The target is corrinoid adenosyltransferase from Chloroflexota.

Target sequence: MFFSRRGDDGFTDLLGGQRLAKESLRIHALGDMDEATSAIGLARALALEADTKAALLHVQKDLYLLMADIATVEGRMAGQQRLAEDAVQQLETIIASFDPRVTIPKEFVATGDSVPGAALDVARAVVRRAERTVTHLFHSGEGANQTMITYLNRLSSLLFGLARFEDTAAGTAPTISKTITQ

Starting minibinder: SEEEEKAEAVDEMVDKGLEAKTEEEIDEAVDELLEKFGDDPEIAELAEFFGNILFRRMLELNQ

Backbone model:
Amino acid sequence: MFFSRRGDDGFTDLLGGQRLAKESLRIHALGDMDEATSAIGLARALALEADTKAALLHVQKDLYLLMADIATVEGRMAGQQRLAEDAVQQLETIIASFDPRVTIPKEFVATGDSVPGAALDVARAVVRRAERTVTHLFHSGEGANQTMITYLNRLSSLLFGLARFEDTAAGTAPTISKTITQ
Amino acid sequence: SEEEEKAEAVDEMVDKGLEAKTEEEIDEAVDELLEKFGDDPEIAELAEFFGNILFRRMLELNQ
């Protein structure tokens, strides 16, 4: 009931009909995006603040639409993106709504001050890896676009701010890592 | 062209999967794509991989 037997083969051909032992760039990008969406889901489950949970659910819905847009086999489809045209602006509005409620240090921040903050810092790291993979897919010409990359970049910023917001909610101050590394 | 038909079929599978309320609806959407173009290894892998993503999305967001 909770699983599918699909994908058991482990092999795929890349463009031009040649057999490759590696997954395609598209499948790799979807895998990284899927992990990012799941890491955000974990952070949402652990979050203390209702506003954090609402922001993360909004992002998860956007990321599933972003993944749906990546899944198109041919970039020659003329249709509209499923991700909203103003999705980046919506994300920027969410970021701005948290700005007055958080203090974001100008120095490096060590992760791990609170459980929800730590989960958000992990999610940010995963999102940053996914951004690199989606950027690679974009440069290959196979199904990503600049809006997706910009979205993931803004998402990294949101997750950093939310982690600090959740640390404050948990009654902790950020550990400043810059004083450690000099 | 065949490439346009494949792209349209993938779009259809994805859109049906995004609207699905049950595992059976996702499986039907995936199976329809595989019936048409499952002999294309890239489509077969995409259908299987994204089908699993759609299934998890359904469980996580529509509960």

All structures and effects on binding below are computed predictions, presumably reasonable guesses but not measurements.

It would seem that mutating the binder's asparagine 52 to glycine and leucine 59 to tyrosine leaves predicted affinity higher. Asn52 only grazes target Ser4 and Arg6, as Leu59 does target Phe2, and neither replacement makes a lasting contact. The contacts don't explain the gain, and neither mutation can be credited alone. Both enter the baseline, the best design so far.

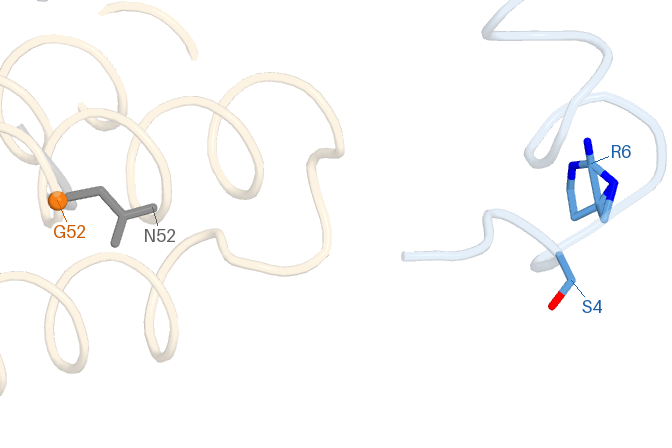
Asparagine 52 to glycine near target Ser4 and Arg6, with the old side chain gray, the new residue orange and the target's residues blue. The close-ups each come from a single predicted structure, whose polar contacts are dashed; the text goes by what most predictions agree on, which may be fewer bonds.

Next is aspartate 11 to alanine, and the predicted verdict is an improved binder. In helix 1, Asp11 hydrogen-bonds to target Thr72 and forms a salt bridge with Arg82, while alanine just brushes those residues and Glu74. Binder Val14 also trades target Arg82 for Thr72. Perhaps the polar bonds don't repay the cost of stripping water from aspartate, or alanine steadies the helix. The mutation is kept.

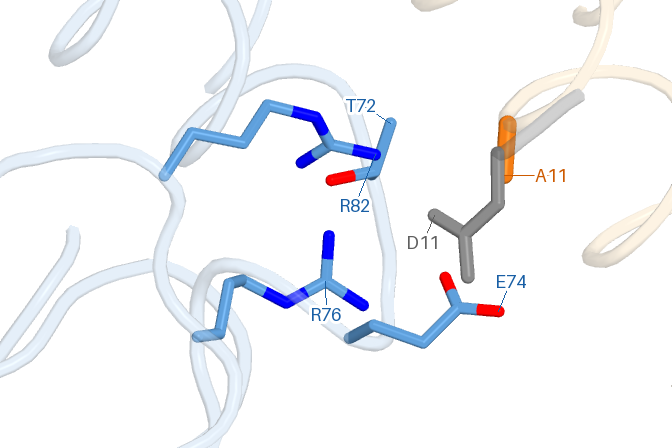
Aspartate 11 to alanine, with target Thr72, Glu74, Arg76 and Arg82.

With phenylalanine 49 to valine introduced, modelled affinity rises. The ring in helix 3 rests against target Leu30 and Gly31, whereas valine only just reaches Ile27 and Leu30. Less contact doing better suggests that the ring crowds this target helix. Val49 joins the baseline.

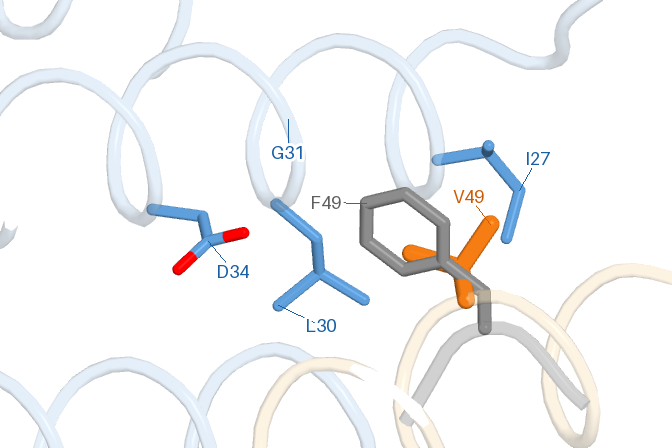
Phenylalanine 49 to valine, with target Ile27, Leu30, Gly31 and Asp34.

Mutating aspartate 15 to tryptophan and arginine 56 to tyrosine appears to leave predicted affinity far lower. Binder Asp15 in helix 1 pairs with target Arg82, and binder Arg56 in helix 3 with target Asp34. Both salt bridges vanish and the binder sits differently, with Trp15 against target Arg76 and Met77 and Tyr56 lacking a steady partner. Losing either charge pair could be responsible. The baseline stands.

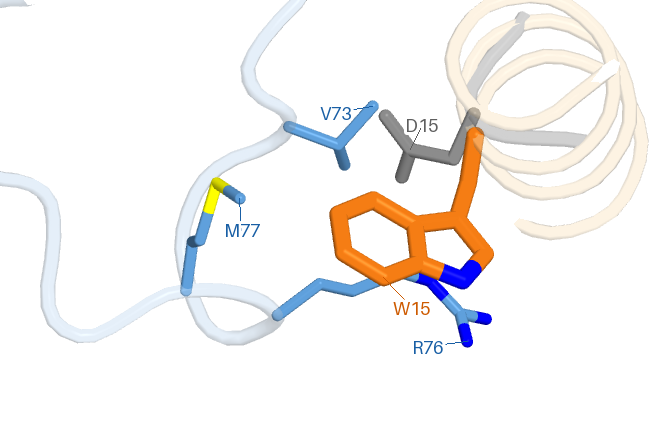
Aspartate 15 to tryptophan, with the old binder laid onto the new pose near target Val73, Arg76 and Met77.

For lysine 6 to glutamate plus valine 49 to phenylalanine, the computed verdict is a badly impaired binder. The pose shifts, and the previously unengaged position 6 forms a salt bridge with target Arg19. The restored ring presses on target Leu30, Asp34 and Met67. This fits crowding at position 49, though Glu6 may share the blame. Neither is kept.

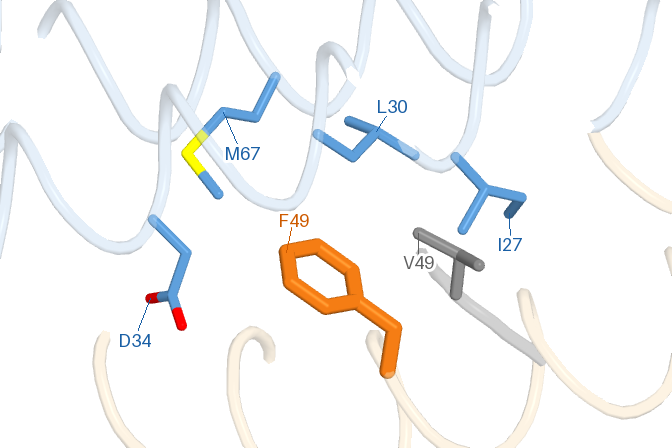
Valine 49 to phenylalanine, with target Ile27, Leu30, Asp34 and Met67.

With proline 41 to methionine and leucine 61 to isoleucine, expected affinity falls sharply. These lie at opposite ends of helix 3, and position 41 makes no stable target contact either way. Binder Leu61 lies against target Lys61 and Tyr64, but isoleucine merely skims Tyr64 in a shifted pose. The cause could be poorer packing there or an altered start to the helix, and both mutations are dropped.

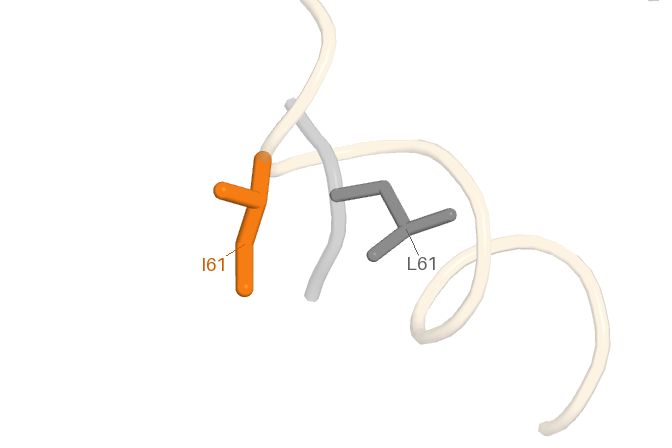
Leucine 61 to isoleucine, with the old binder laid onto the new pose and no target residue near enough to draw.

It would seem that glutamate 60 to methionine leaves modelled affinity higher. Near the end of helix 3, Glu60 hydrogen-bonds to target Tyr64, while methionine nestles among target Leu57, Gln60, Lys61 and Tyr64. A flexible nonpolar side chain probably suits this patch, since even glutamine and lysine offer carbon stems to lean on. Binder Leu61 loses its contact with target Tyr64, but Met60 is carried forward.

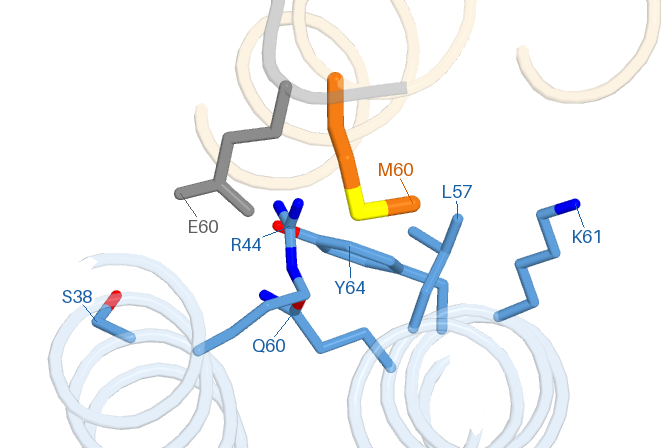
Glutamate 60 to methionine, with target residues including Leu57, Gln60, Lys61 and Tyr64.

The next step is valine 10 to threonine, and the prediction is a roughly equivalent binder. Both similarly shaped side chains just reach target Ala71 and Thr72 from helix 1, so a hydroxyl on this fringe apparently matters little. The baseline keeps valine.

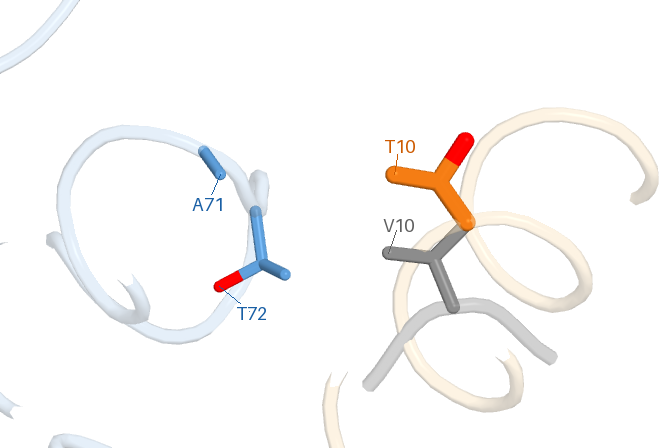
Valine 10 to threonine, with target Ala71 and Thr72.

With phenylalanine 50 to arginine introduced, predicted affinity drops steeply. From the middle of helix 3, Phe50 covers a nonpolar patch formed by target Leu30, Met67, Ala68 and Ala71. Arginine finds no lasting contact, the pose shifts, and binder Ile53 leaves target Asp34. The patch likely offers nothing to offset burying a charge. Phe50 stays.

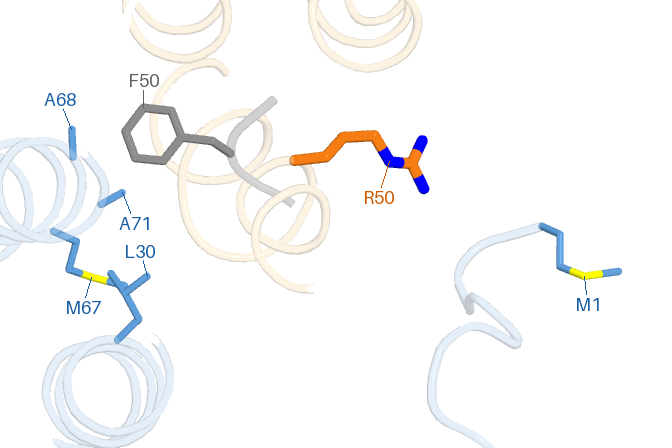
Phenylalanine 50 to arginine, with target residues including Leu30, Met67, Ala68 and Ala71.

Arginine 57 to valine seems to leave computed affinity much lower. Arg57 in helix 3 lies against target Tyr64, and valine meets both Tyr64 and Met67, but with the binder docked differently. A short, branched side chain may be unable to reach the ring from the original position. The baseline is unchanged.

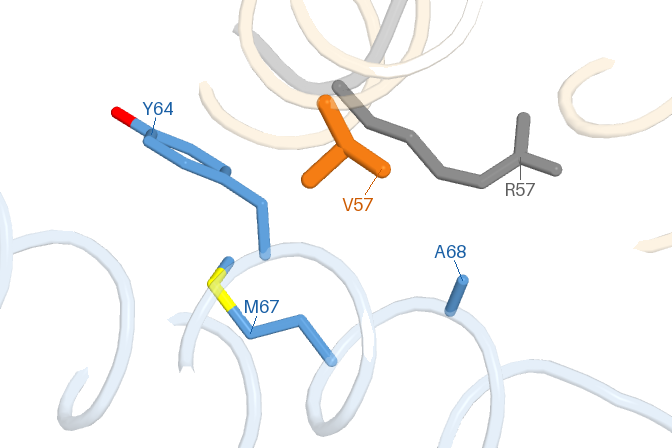
Arginine 57 to valine, with the old binder laid onto the new pose near target Tyr64, Met67 and Ala68.

For glutamate 42 to leucine, the modelled verdict is a binder about as good as before. Early in helix 3, Glu42 contacts target Glu23 and forms a salt bridge with Arg26. Leucine instead leans on target Arg19, Leu20 and Glu23, so new packing plausibly balances the lost charge pair. The mutation isn't adopted.

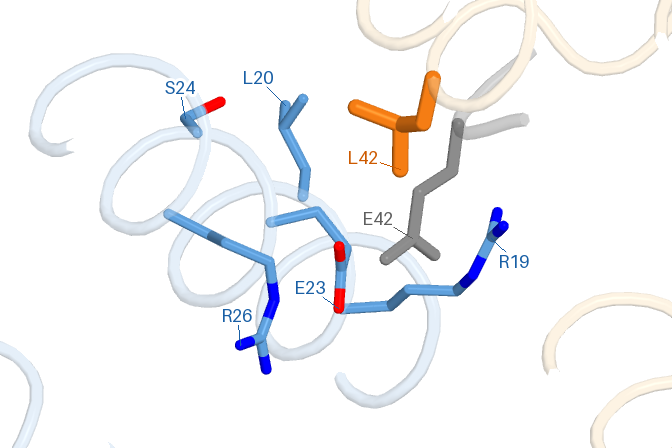
Glutamate 42 to leucine, with target Arg19, Leu20, Glu23, Ser24 and Arg26.

With valine 10 to isoleucine and isoleucine 53 to aspartate, expected affinity falls. Position 10 remains peripheral. Ile53 in helix 3 sits among target Leu30, Asp34, Tyr64 and Met67, and aspartate holds none of them. The pose shifts, breaking the bridge from binder Arg56 to target Asp34. A negative charge facing nonpolar residues and another aspartate is the likelier culprit, although this step doesn't isolate it. Both mutations are discarded.

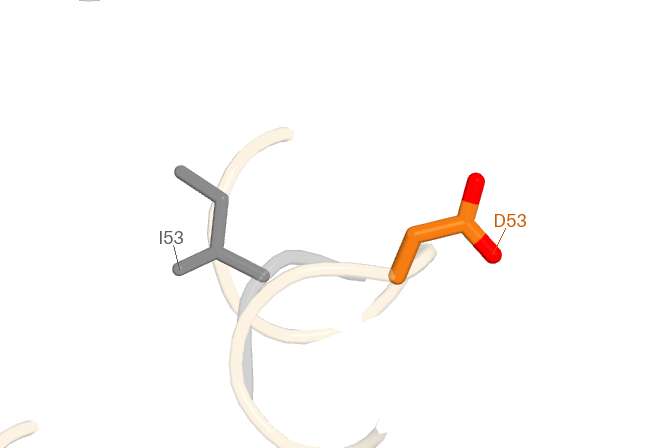
Isoleucine 53 to aspartate, with the old binder laid onto the new pose and no target residue near enough to draw.

It appears that aspartate 15 to leucine leaves predicted affinity far lower. Leucine removes a like-charge encounter with target Glu74, but reduces the salt bridge with target Arg82 to a glancing touch. New contacts, from binder Glu4 to target Arg76 and binder Ala11 to target Met77, don't compensate. The bridge therefore seems valuable, which also fits the tryptophan step. Asp15 remains.

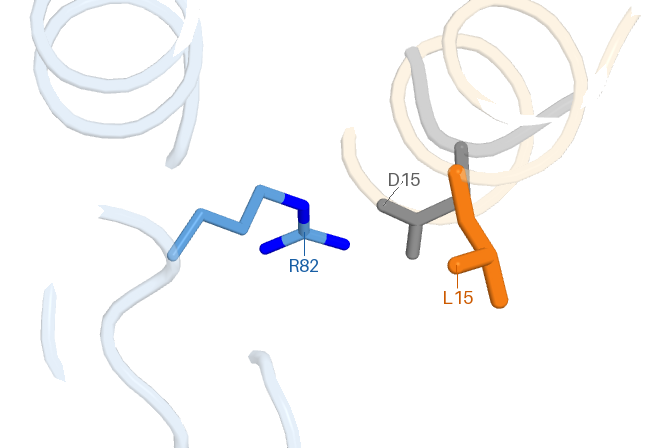
Aspartate 15 to leucine, with target Arg82.

Arginine 57 to proline earns a computed verdict of a severely impaired binder. Proline still meets target Tyr64, but the pose shifts, binder Ile53 loses that tyrosine, and binder Arg56 loses target Asp34. Lacking a backbone amide hydrogen, proline probably distorts helix 3. The baseline retains arginine.

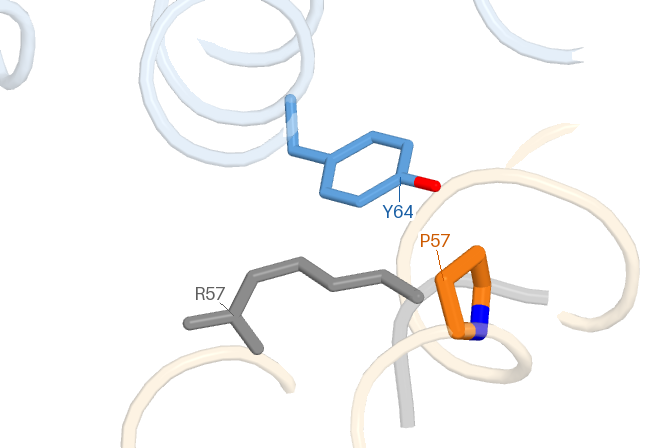
Arginine 57 to proline, with target Tyr64.

With valine 14 to alanine introduced, modelled affinity falls. Val14 rests on target Ala68 and Thr72 from helix 1, whereas alanine hardly reaches Thr72 and Arg82. Binder Phe50 also loses target Leu30. Alanine is presumably too small to fill the space, and valine stays.

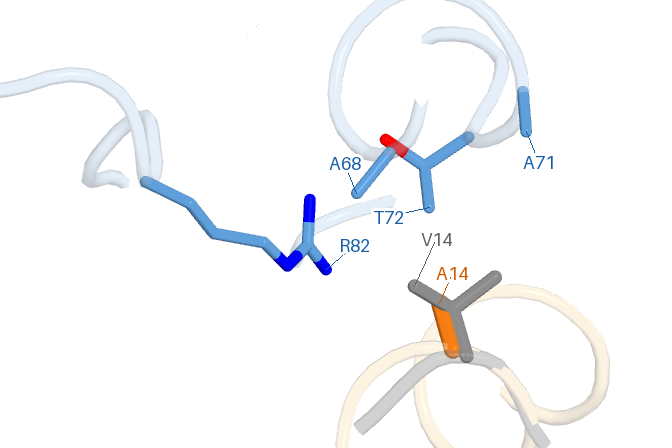
Valine 14 to alanine, with target Ala68, Ala71, Thr72 and Arg82.

The best design overall comes from the glutamate 60 to methionine step. It carries Ala11, Val49, Gly52, Tyr59 and Met60, and is predicted to bind far better than the start.

Final sequence: SEEEEKAEAVAEMVDKGLEAKTEEEIDEAVDELLEKFGDDPEIAELAEVFGGILFRRMYMLNQ

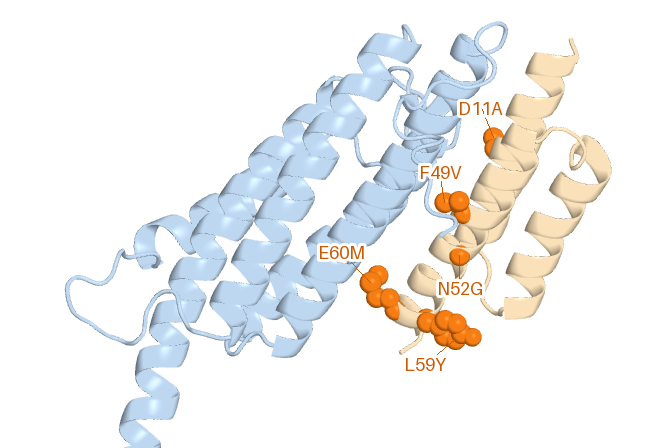
The whole final complex, with the target pale blue, the binder pale orange and the side chains that differ from the start as orange spheres.

Against this target, the predictions favor a nonpolar core on binder helix 3, with an aromatic Phe50 and an aliphatic Ile53 over target Leu30 and Met67. Further along, they favor a long Arg57 against target Tyr64, a flexible Met60 in the neighboring patch, and possibly leucine at binder position 61. Helix 1 contributes Val14 against target Ala68 and Thr72, and a negative Asp15 opposite target Arg82. The bridge from binder Arg56 to target Asp34 may help too, though no step tests it alone.

Smaller side chains are preferred at binder positions 11 and 49, while threonine at 10 and leucine at 42 make little difference, and Gly52 and Tyr59 are supported only as a pair. The predictions argue against charge at 50 and probably 53, losing the acid at 15, shrinking 14, and valine or proline at 57.